# Changing an antibody Fv against a clostridial Hpt domain-containing protein

The target was an Hpt domain-containing protein from Clostridia: MLTIEKLKELGIDVDKGISRCGNNEALYLRLVKICIQEISADALHTALQDKDLDRAFDIAHKWKGGVSNLALHPIFAPVCELTELLRNKAPGDYEKLHGDILKETEVFAALLE

The starting Fv, numbered sequentially along each chain, was: VH: EVQLVQSGAEVKKPGSSVKVSCKASGGTFKNYVASWVRQAPGQGLEWMGAIIPIVDKGNYAQKFQGRVTITADESTSTAYMELSSLRSEDTAVYYCARRLYRPRGRPYWGQGTLVTVSS VL: NFMLTQPHSVSESPGKTVTISCTRSSGSIRIYGVQWYQQRPGSAPTTVIYENNKRQSGVPDRFSGSIDSSSNSASLTISGLKTEDEADYYCQSTNIKYRQRVFGGGTKLTVL

A model of the two together, with the target as the first chain:
């Protein structure tokens, strides 16, 4: 179960995240759940499959904002890297970075179950 | 260097249970995935399930759902696999494998534990 | 649910090159990644390749891993074959959403 205690154990700066949610702990936990659920869904996979890099950027950029505001630092690095590649439509392995994001997200997703 | 040491061979009767342990040396149990894989005589590798200790709940292959329980004890750096309602077809070598999920690392394998199920 | 399909056996002469394939039935093999394990008779498996193409410490550079996204497959390539390479080889991949791990059926490599 996703709790403040488990997030602290994973090294999350929950105080920072809660303060950005109006000091509302329940709202913070709900937003973390939504963020993890969106990253775990197939929207980015579909955009990359379709070669729709503008859509892929919009999705990754939204994830970056959510992960940053909620202080989900273990997920931030690969999301940030993917977002910058997509911003510039630079050569790179978008699918590999997507996989890296999913792997960093796995432990948080497991706590939602 | 991390080393995985498993408990010794076991001979079991049908209908009983077996619990195999897997202790890691040389590190903490933090940020690891512990997996269990078996190999029946002359057969390939078969994934049974895994645990992420902080989640404190095993995740299992559908074939073993309801018969297998995987647990972890962070204080002793030990993972366990318990298989219940044993049948002769459960005769196999049982391996544990372990890797870091953050930062991602290479898997390490235990030496294997032979479980023989016979009447 | 997905499957990883490997050839049952391959053989080749010392000094030559062999490629062992691993085809994933659904979901992107590049996103979810692939590991390769070697198992000599009577021994525990050992890791040869992890994260698609990273060699385990102590594995010679004549072993390499690759991904072909168009066929949704991975390959383990062994050049300069030696008799010590004779073993069973298994690929493994995952479905992160359902946290399922799957092994291929294994490939027996014979060095003639």
């Amino acid at each position: 179960m996703l709790t403040i205690e488990k997030l602290k154990e994973l090294g999350i700066d929950v105080d920072k995240g809660i303060s950005r949610c109006g000091n509302n702990e329940a709202l913070y936990l709900r937003l973390v759940k939504i963020c993890i659920q969106e990253i775990s869904a197939d929207a980015l996979h579909t955009a990359l499959q379709d070669k729709d890099l503008d859509r892929a950027f919009d999705i990754a950029h939204k994830w970056k904002g959510g992960v940053s505001n909620l202080a989900l630092h273990p997920i931030f690095a690969p999301v940030c890297e993917l977002t910058e590649l997509l911003r510039n439509k630079a050569p790179g392995d978008y699918e590999k970075l997507h996989g890296d994001i999913l792997k960093e997200t796995e432990v948080f997703a497991a706590l939602l179950e | 260097e991390v080393q995985l040491v498993q408990s010794g061979a076991e001979v079991k009767k049908p209908g009983s249970s077996v619990k195999v342990s897997c202790k890691a040396s040389g590190g903490t149990f933090k940020n690891y995935v512990a997996s269990w894989v078996r190999q029946a005589p002359g057969q390939g590798l078969e994934w049974m399930g895994a645990i992420i200790p902080i989640v404190d709940k095993g995740n299992y292959a559908q074939k073993f759902q309801g018969r297998v329980t995987i647990t972890a004890d962070e204080s002793t750096s030990t993972a366990y696999m318990e298989l219940s309602s044993l049948r002769s077809e459960d005769t196999a070598v049982y391996y544990c494998a372990r890797r870091l999920y953050r930062p991602r690392g290479r898997p390490y394998w235990g030496q294997g534990t032979l479980v023989t199920v016979s009447s | 649910n997905f499957m990883l399909t490997q050839p049952h056996s391959v053989s080749e002469s010392p000094g030559k090159t062999v490629t062992i394939s691993c085809t994933r039935s659904s979901g992107s093999i590049r996103i979810y990644g692939v590991q390769w394990y070697q198992q000599r008779p009577g021994s525990a498996p050992t890791t040869v390749i992890y994260e698609n193409n990273k060699r385990q410490s102590g594995v010679p550079d004549r072993f390499s891993g690759s991904i072909d996204s168009s066929s949704n497959s991975a390959s383990l390539t062994i050049s300069g074959l030696k008799t010590e390479d004779e073993a069973d080889y298994y690929c493994q991949s995952t479905n992160i959403k359902y946290r399922q791990r799957v092994f291929g059926g294994g490939t027996k490599l014979t060095v003639l």

All structures and changes in binding were computed, not measured.

## Trial 1: heavy V55T, light Y32E

Heavy V55 (CDR-H2) rested against target A110 and L111, while light Y32 (CDR-L1) grazed target L102 and K103. Predicted binding was reduced. Threonine kept valine's contacts, and glutamate found no steady partner. A hydroxyl may have suited the nonpolar patch poorly.

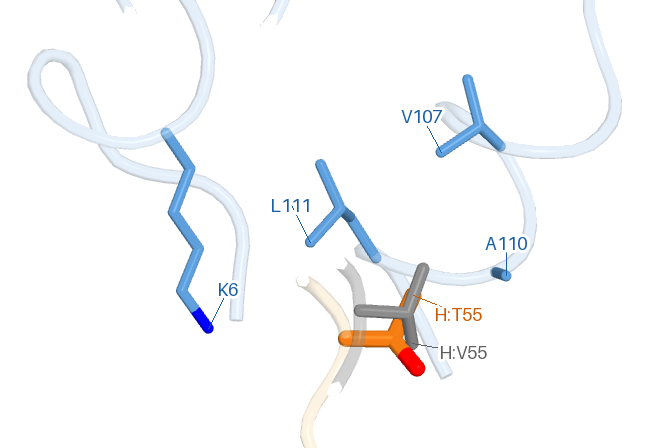
Heavy V55T with target V107, A110 and L111 (old side chain gray, new orange, target blue). Throughout, dashed lines are the polar contacts of just the one model drawn; some don't hold up in repeat predictions, and the text doesn't count them.

## Trial 2: heavy R104P, light R101Y

Heavy R104 (CDR-H3) lay against the like-charged target K103, and light R101 (CDR-L3) formed a salt bridge with target E106. The changes were predicted to be neutral and were not kept. Proline still touched K103, and tyrosine hydrogen-bonded to E106. Relieved repulsion may have offset the lost bridge.

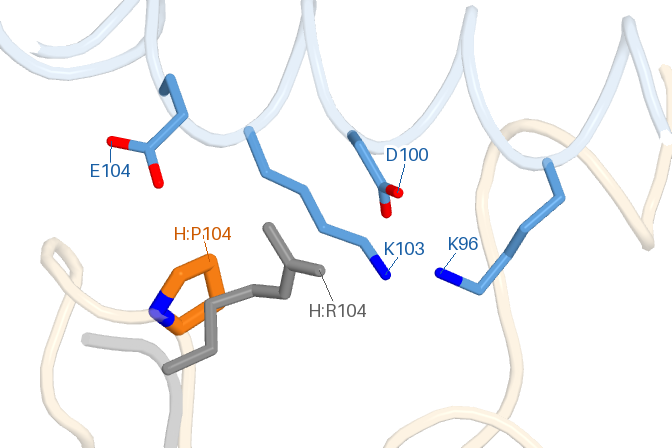
Heavy R104P with target K103 and E104.

## Trial 3: heavy I54L, light S28K/I31Q

Heavy I54 (CDR-H2) touched target E9 and L10 and made a backbone hydrogen bond to K6. In CDR-L1, light S28 skimmed target E95 and light I31 leaned on it. The calculation strongly disfavored the set. Leucine preserved the contacts, lysine bridged to E95, and glutamine hydrogen-bonded to target H98. Heavy R102 traded target L10 and P74 for E104, but the contacts did not readily explain so large a loss.

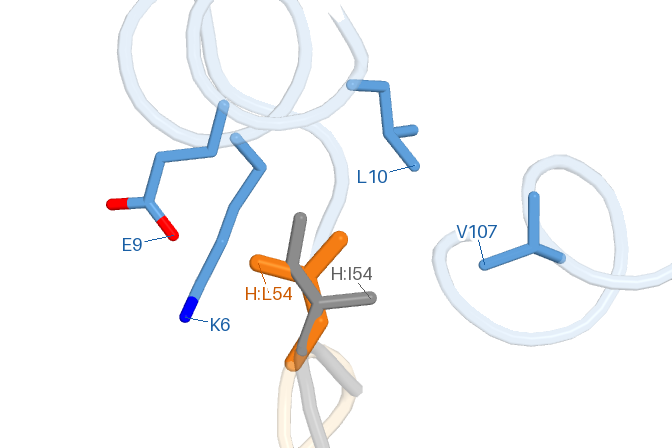
Heavy I54L with target K6, E9 and L10.

## Trial 4: heavy Y101N, light R99T

Heavy Y101 (CDR-H3) covered target V107; light R99 (CDR-L3) lay along target E106 and A110 and bridged to E113. This variant was inferior by the score. Asparagine made no steady contact and threonine only brushed E106, suggesting both were too short.

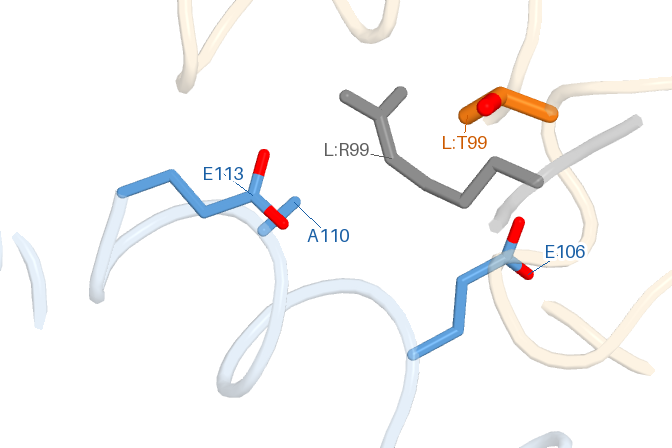
Light R99T with target E106, A110 and E113.

## Trial 5: heavy V55Y, light I31L

Heavy V55 contacted target A110 and L111, and light I31 met target E95. Predicted binding was greatly reduced. The complex could not be modelled reliably, leaving no contacts to explain why.

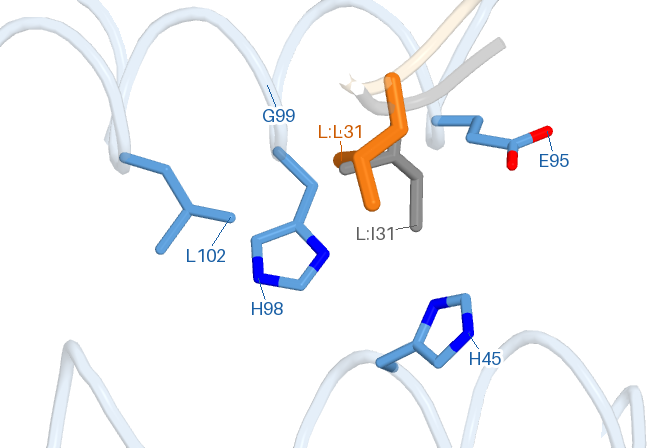
Light I31L with target E95, H98 and G99.

## Trial 6: light R30T/I31R

Light R30 (CDR-L1) paired with target D93 and, like light I31, touched target E95. The pair was predicted to be deleterious. The new arginine bridged to E95 and hydrogen-bonded to target H45, but threonine gave up the D93 bridge, which perhaps mattered more.

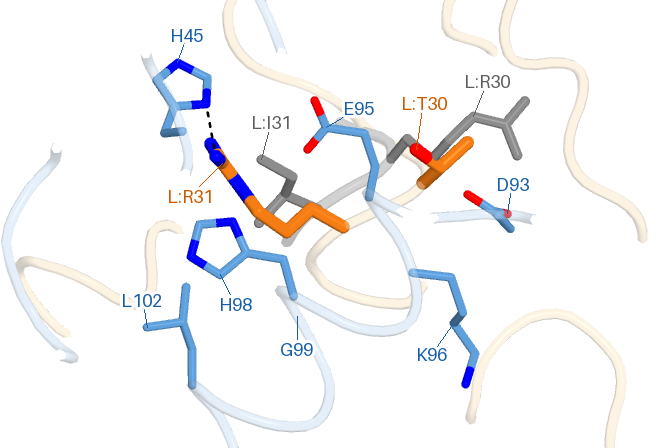
Light R30T/I31R with target H45, D93 and E95.

## Trial 7: heavy Y101N, light S28T/I31N

Heavy Y101 sat on target V107, while light I31 and, faintly, light S28 met target E95. The variant was far inferior by the score. All three replacements made only glancing contacts, so lost packing was a plausible cause.

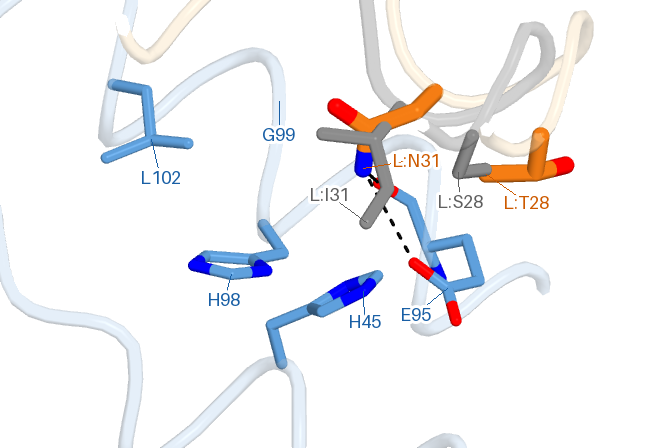
Light S28T/I31N with target E95, H98 and G99.

## Trial 8: light I31Q/R99H/R101K

Light I31 touched target E95, and light R99 and R101 bridged to target E113 and E106, respectively. The calculation disfavored these changes. Glutamine hydrogen-bonded to target H98 and histidine to E106, but both bridges disappeared. Lysine retained the charge, yet apparently lacked arginine's reach or geometry.

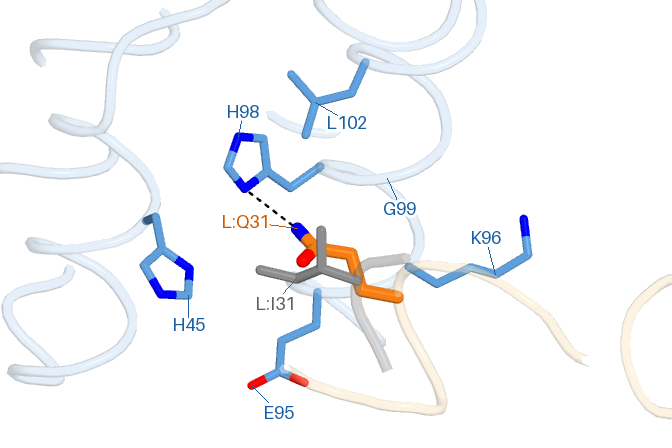
Light I31Q with target E95, H98 and G99.

## Trial 9: heavy P53I, light I96L

Heavy P53 (CDR-H2) had no stable target contact; light I96 (CDR-L3) nestled against target L102, K103 and E106. Predicted binding was essentially unchanged, and the working design stayed. The new isoleucine also lacked a partner, while leucine retained L102 and K103, which seemed sufficient.

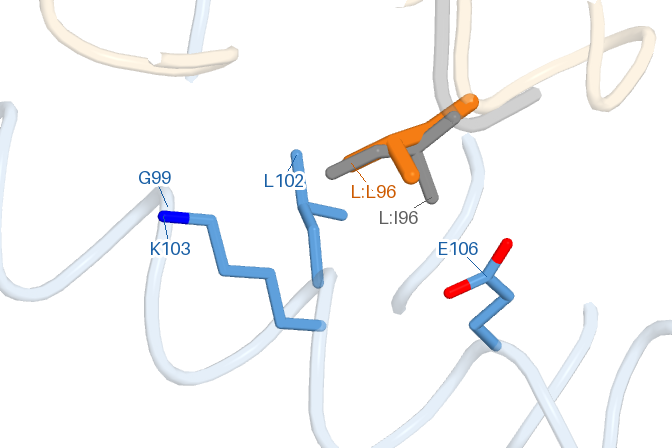
Light I96L with target L102, K103 and E106.

## Trial 10: heavy R102Y, light R30L

Heavy R102 (CDR-H3) touched target P74 and hydrogen-bonded to the target L10 backbone; light R30 bridged to target D93. Predicted binding was reduced. Tyrosine kept P74 and leucine lay against target E95 and K96, but packing probably could not replace the arginines' polar bonds.

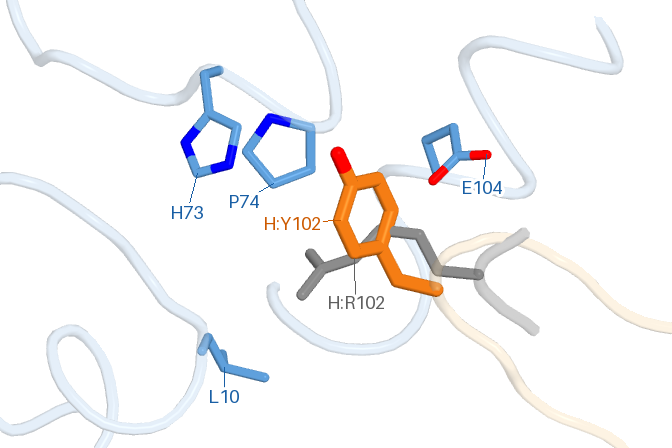
Heavy R102Y with target L10, P74 and E104.

## Trial 11: light I31G/R101K

Light I31 rested on target E95, and light R101 paired with target E106. The changes were predicted to be deleterious. Glycine scarcely reached the target, and lysine again missed the bridge. Either loss could have been responsible.

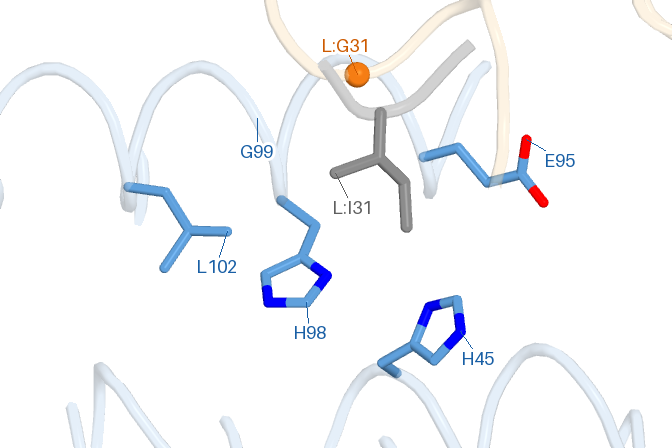
Light I31G with target E95, H98 and G99.

## Trial 12: heavy R104N, light I31N

Heavy R104 pressed against target K103, and light I31 against target E95. The pair was strongly disfavored by the calculation. Both asparagines merely skimmed the surface, so lost packing likely outweighed any relief of repulsion.

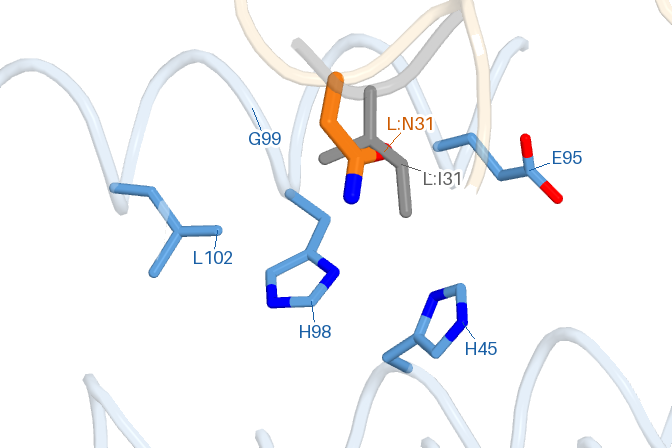
Light I31N with target H45, E95 and H98.

## Trial 13: heavy P53V/R104H, light N52D

Heavy P53 and light N52 (CDR-L2) lacked steady target contacts, while heavy R104 held its positive charge beside target K103. Predicted binding was improved, and this became the working design. Histidine touched target K103 and E104 and hydrogen-bonded to the K103 backbone; aspartate grazed target K96, and valine had no partner. Mostly uncharged, histidine may have eased repulsion while preserving packing, though its contribution was not isolated.

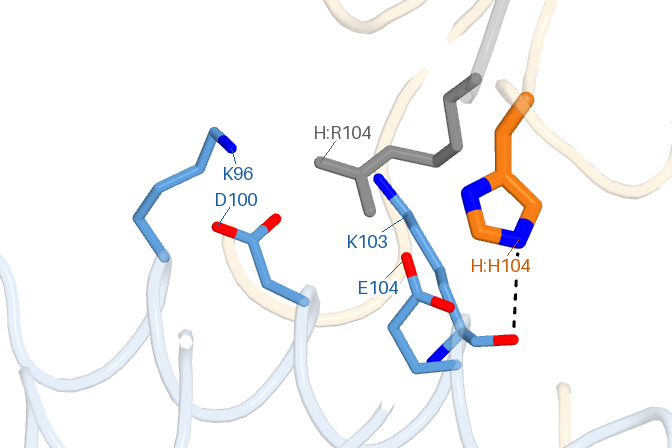
Heavy R104H with target K103 and E104.

## Trial 14: heavy R102A, light K97R/R99Q

In the working design, heavy R102 touched target P74 and bridged to E104. Light K97 (CDR-L3) brushed target S40 and D42, and light R99 paired with target E113. The variant was inferior by the score. The new arginine bonded to D42 and the S40 backbone, but apparently could not make up for the lost E104 and E113 bridges.

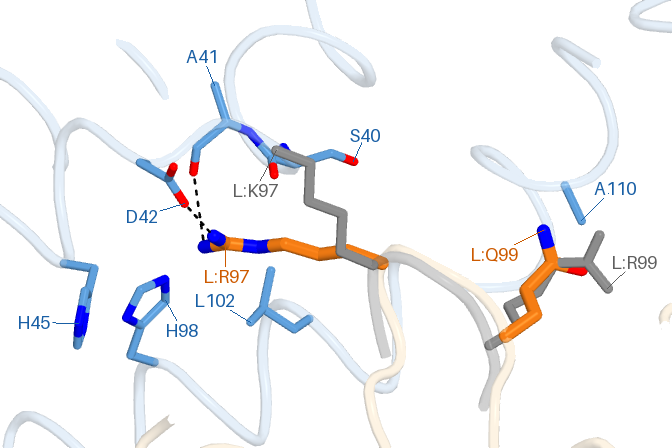
Light K97R/R99Q with target S40, D42 and A110.

## Trial 15: heavy V55F/H104Q, light I31Y

Heavy V55 met target A110 and L111, heavy H104 met target K103 and E104, and light I31 met target H45 and E95. The set was predicted to be highly deleterious. Phenylalanine kept only L111, glutamine lost the backbone bond, and tyrosine hydrogen-bonded to target H98. The aromatic rings may have fitted poorly, or losing histidine may have been costly.

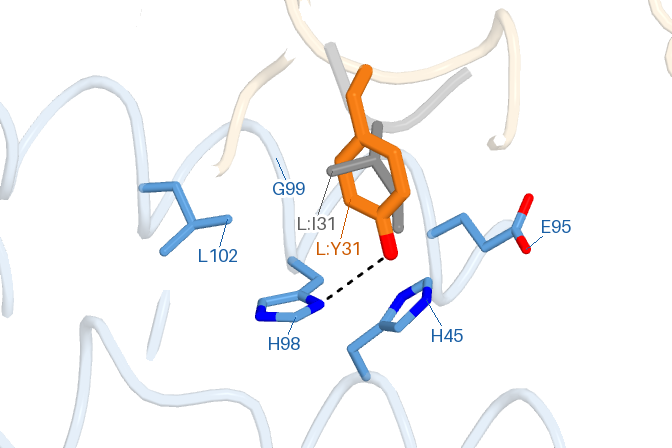
Light I31Y with target E95, H98 and G99.

## Trial 16: heavy G58A/G105D

Neither heavy G58 (CDR-H2) nor heavy G105 (CDR-H3) touched the target steadily. The calculation favored the pair, which joined the working design. The replacements made no lasting contact either, but heavy V55 shifted from target A110 to L10 and V107, and heavy K57 took up A110. Replacing flexible glycines may have settled the loops.

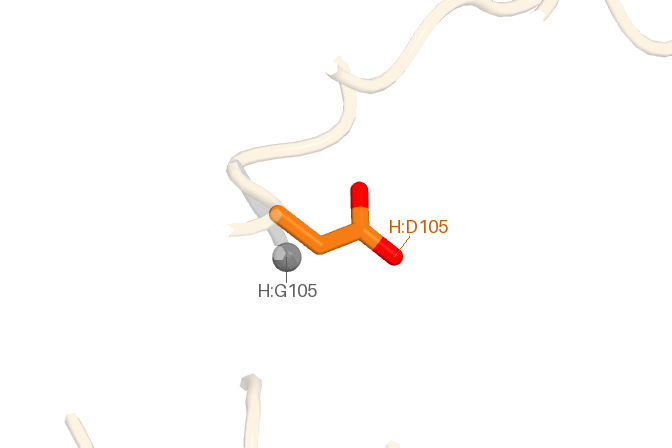
Heavy G105D, with no target residue near enough to draw.

## The resulting design

The best design carried heavy P53V/G58A/R104H/G105D and light N52D. It was far superior to the start by the score, with a confidently modelled interface.

Its sequence was: VH: EVQLVQSGAEVKKPGSSVKVSCKASGGTFKNYVASWVRQAPGQGLEWMGAIIVIVDKANYAQKFQGRVTITADESTSTAYMELSSLRSEDTAVYYCARRLYRPHDRPYWGQGTLVTVSS VL: NFMLTQPHSVSESPGKTVTISCTRSSGSIRIYGVQWYQQRPGSAPTTVIYEDNKRQSGVPDRFSGSIDSSSNSASLTISGLKTEDEADYYCQSTNIKYRQRVFGGGTKLTVL

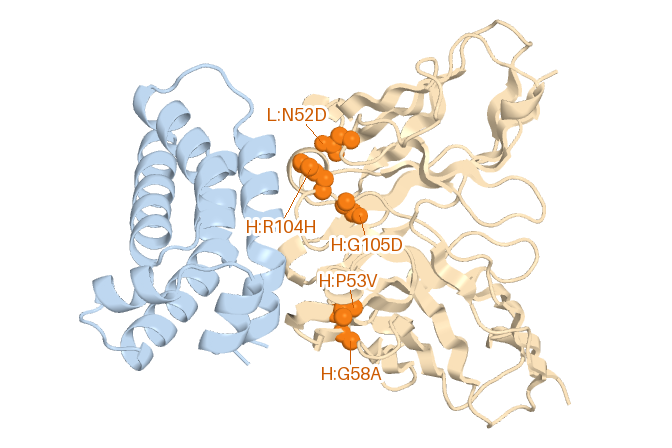
The final complex, with the target pale blue, the binder pale orange and changed side chains as orange spheres.

## What this target wants from a binder

The predictions favored long, positive side chains facing the target's acids: light R30 at target D93, light R99 at target E113 and heavy R102 at target E104. The final model also paired heavy K30, heavy R99 and light K97 with target E9, E106 and D42, respectively.

Against the helical patch of target L10, V107 and L111, they favored nonpolar heavy I54 and V55 and aromatic heavy Y101. Light 96 tolerated isoleucine or leucine beside target L102. Isoleucine appeared best at light 31: every replacement was disfavored, though none was tried alone.

The predicted gains came from combinations that left those residues intact, one including histidine at heavy 104 and the other replacing loop glycines. The predictions argued against shortening the bridging arginines, placing polar or aromatic residues at heavy 55, and trading established contacts for new hydrogen bonds or salt bridges.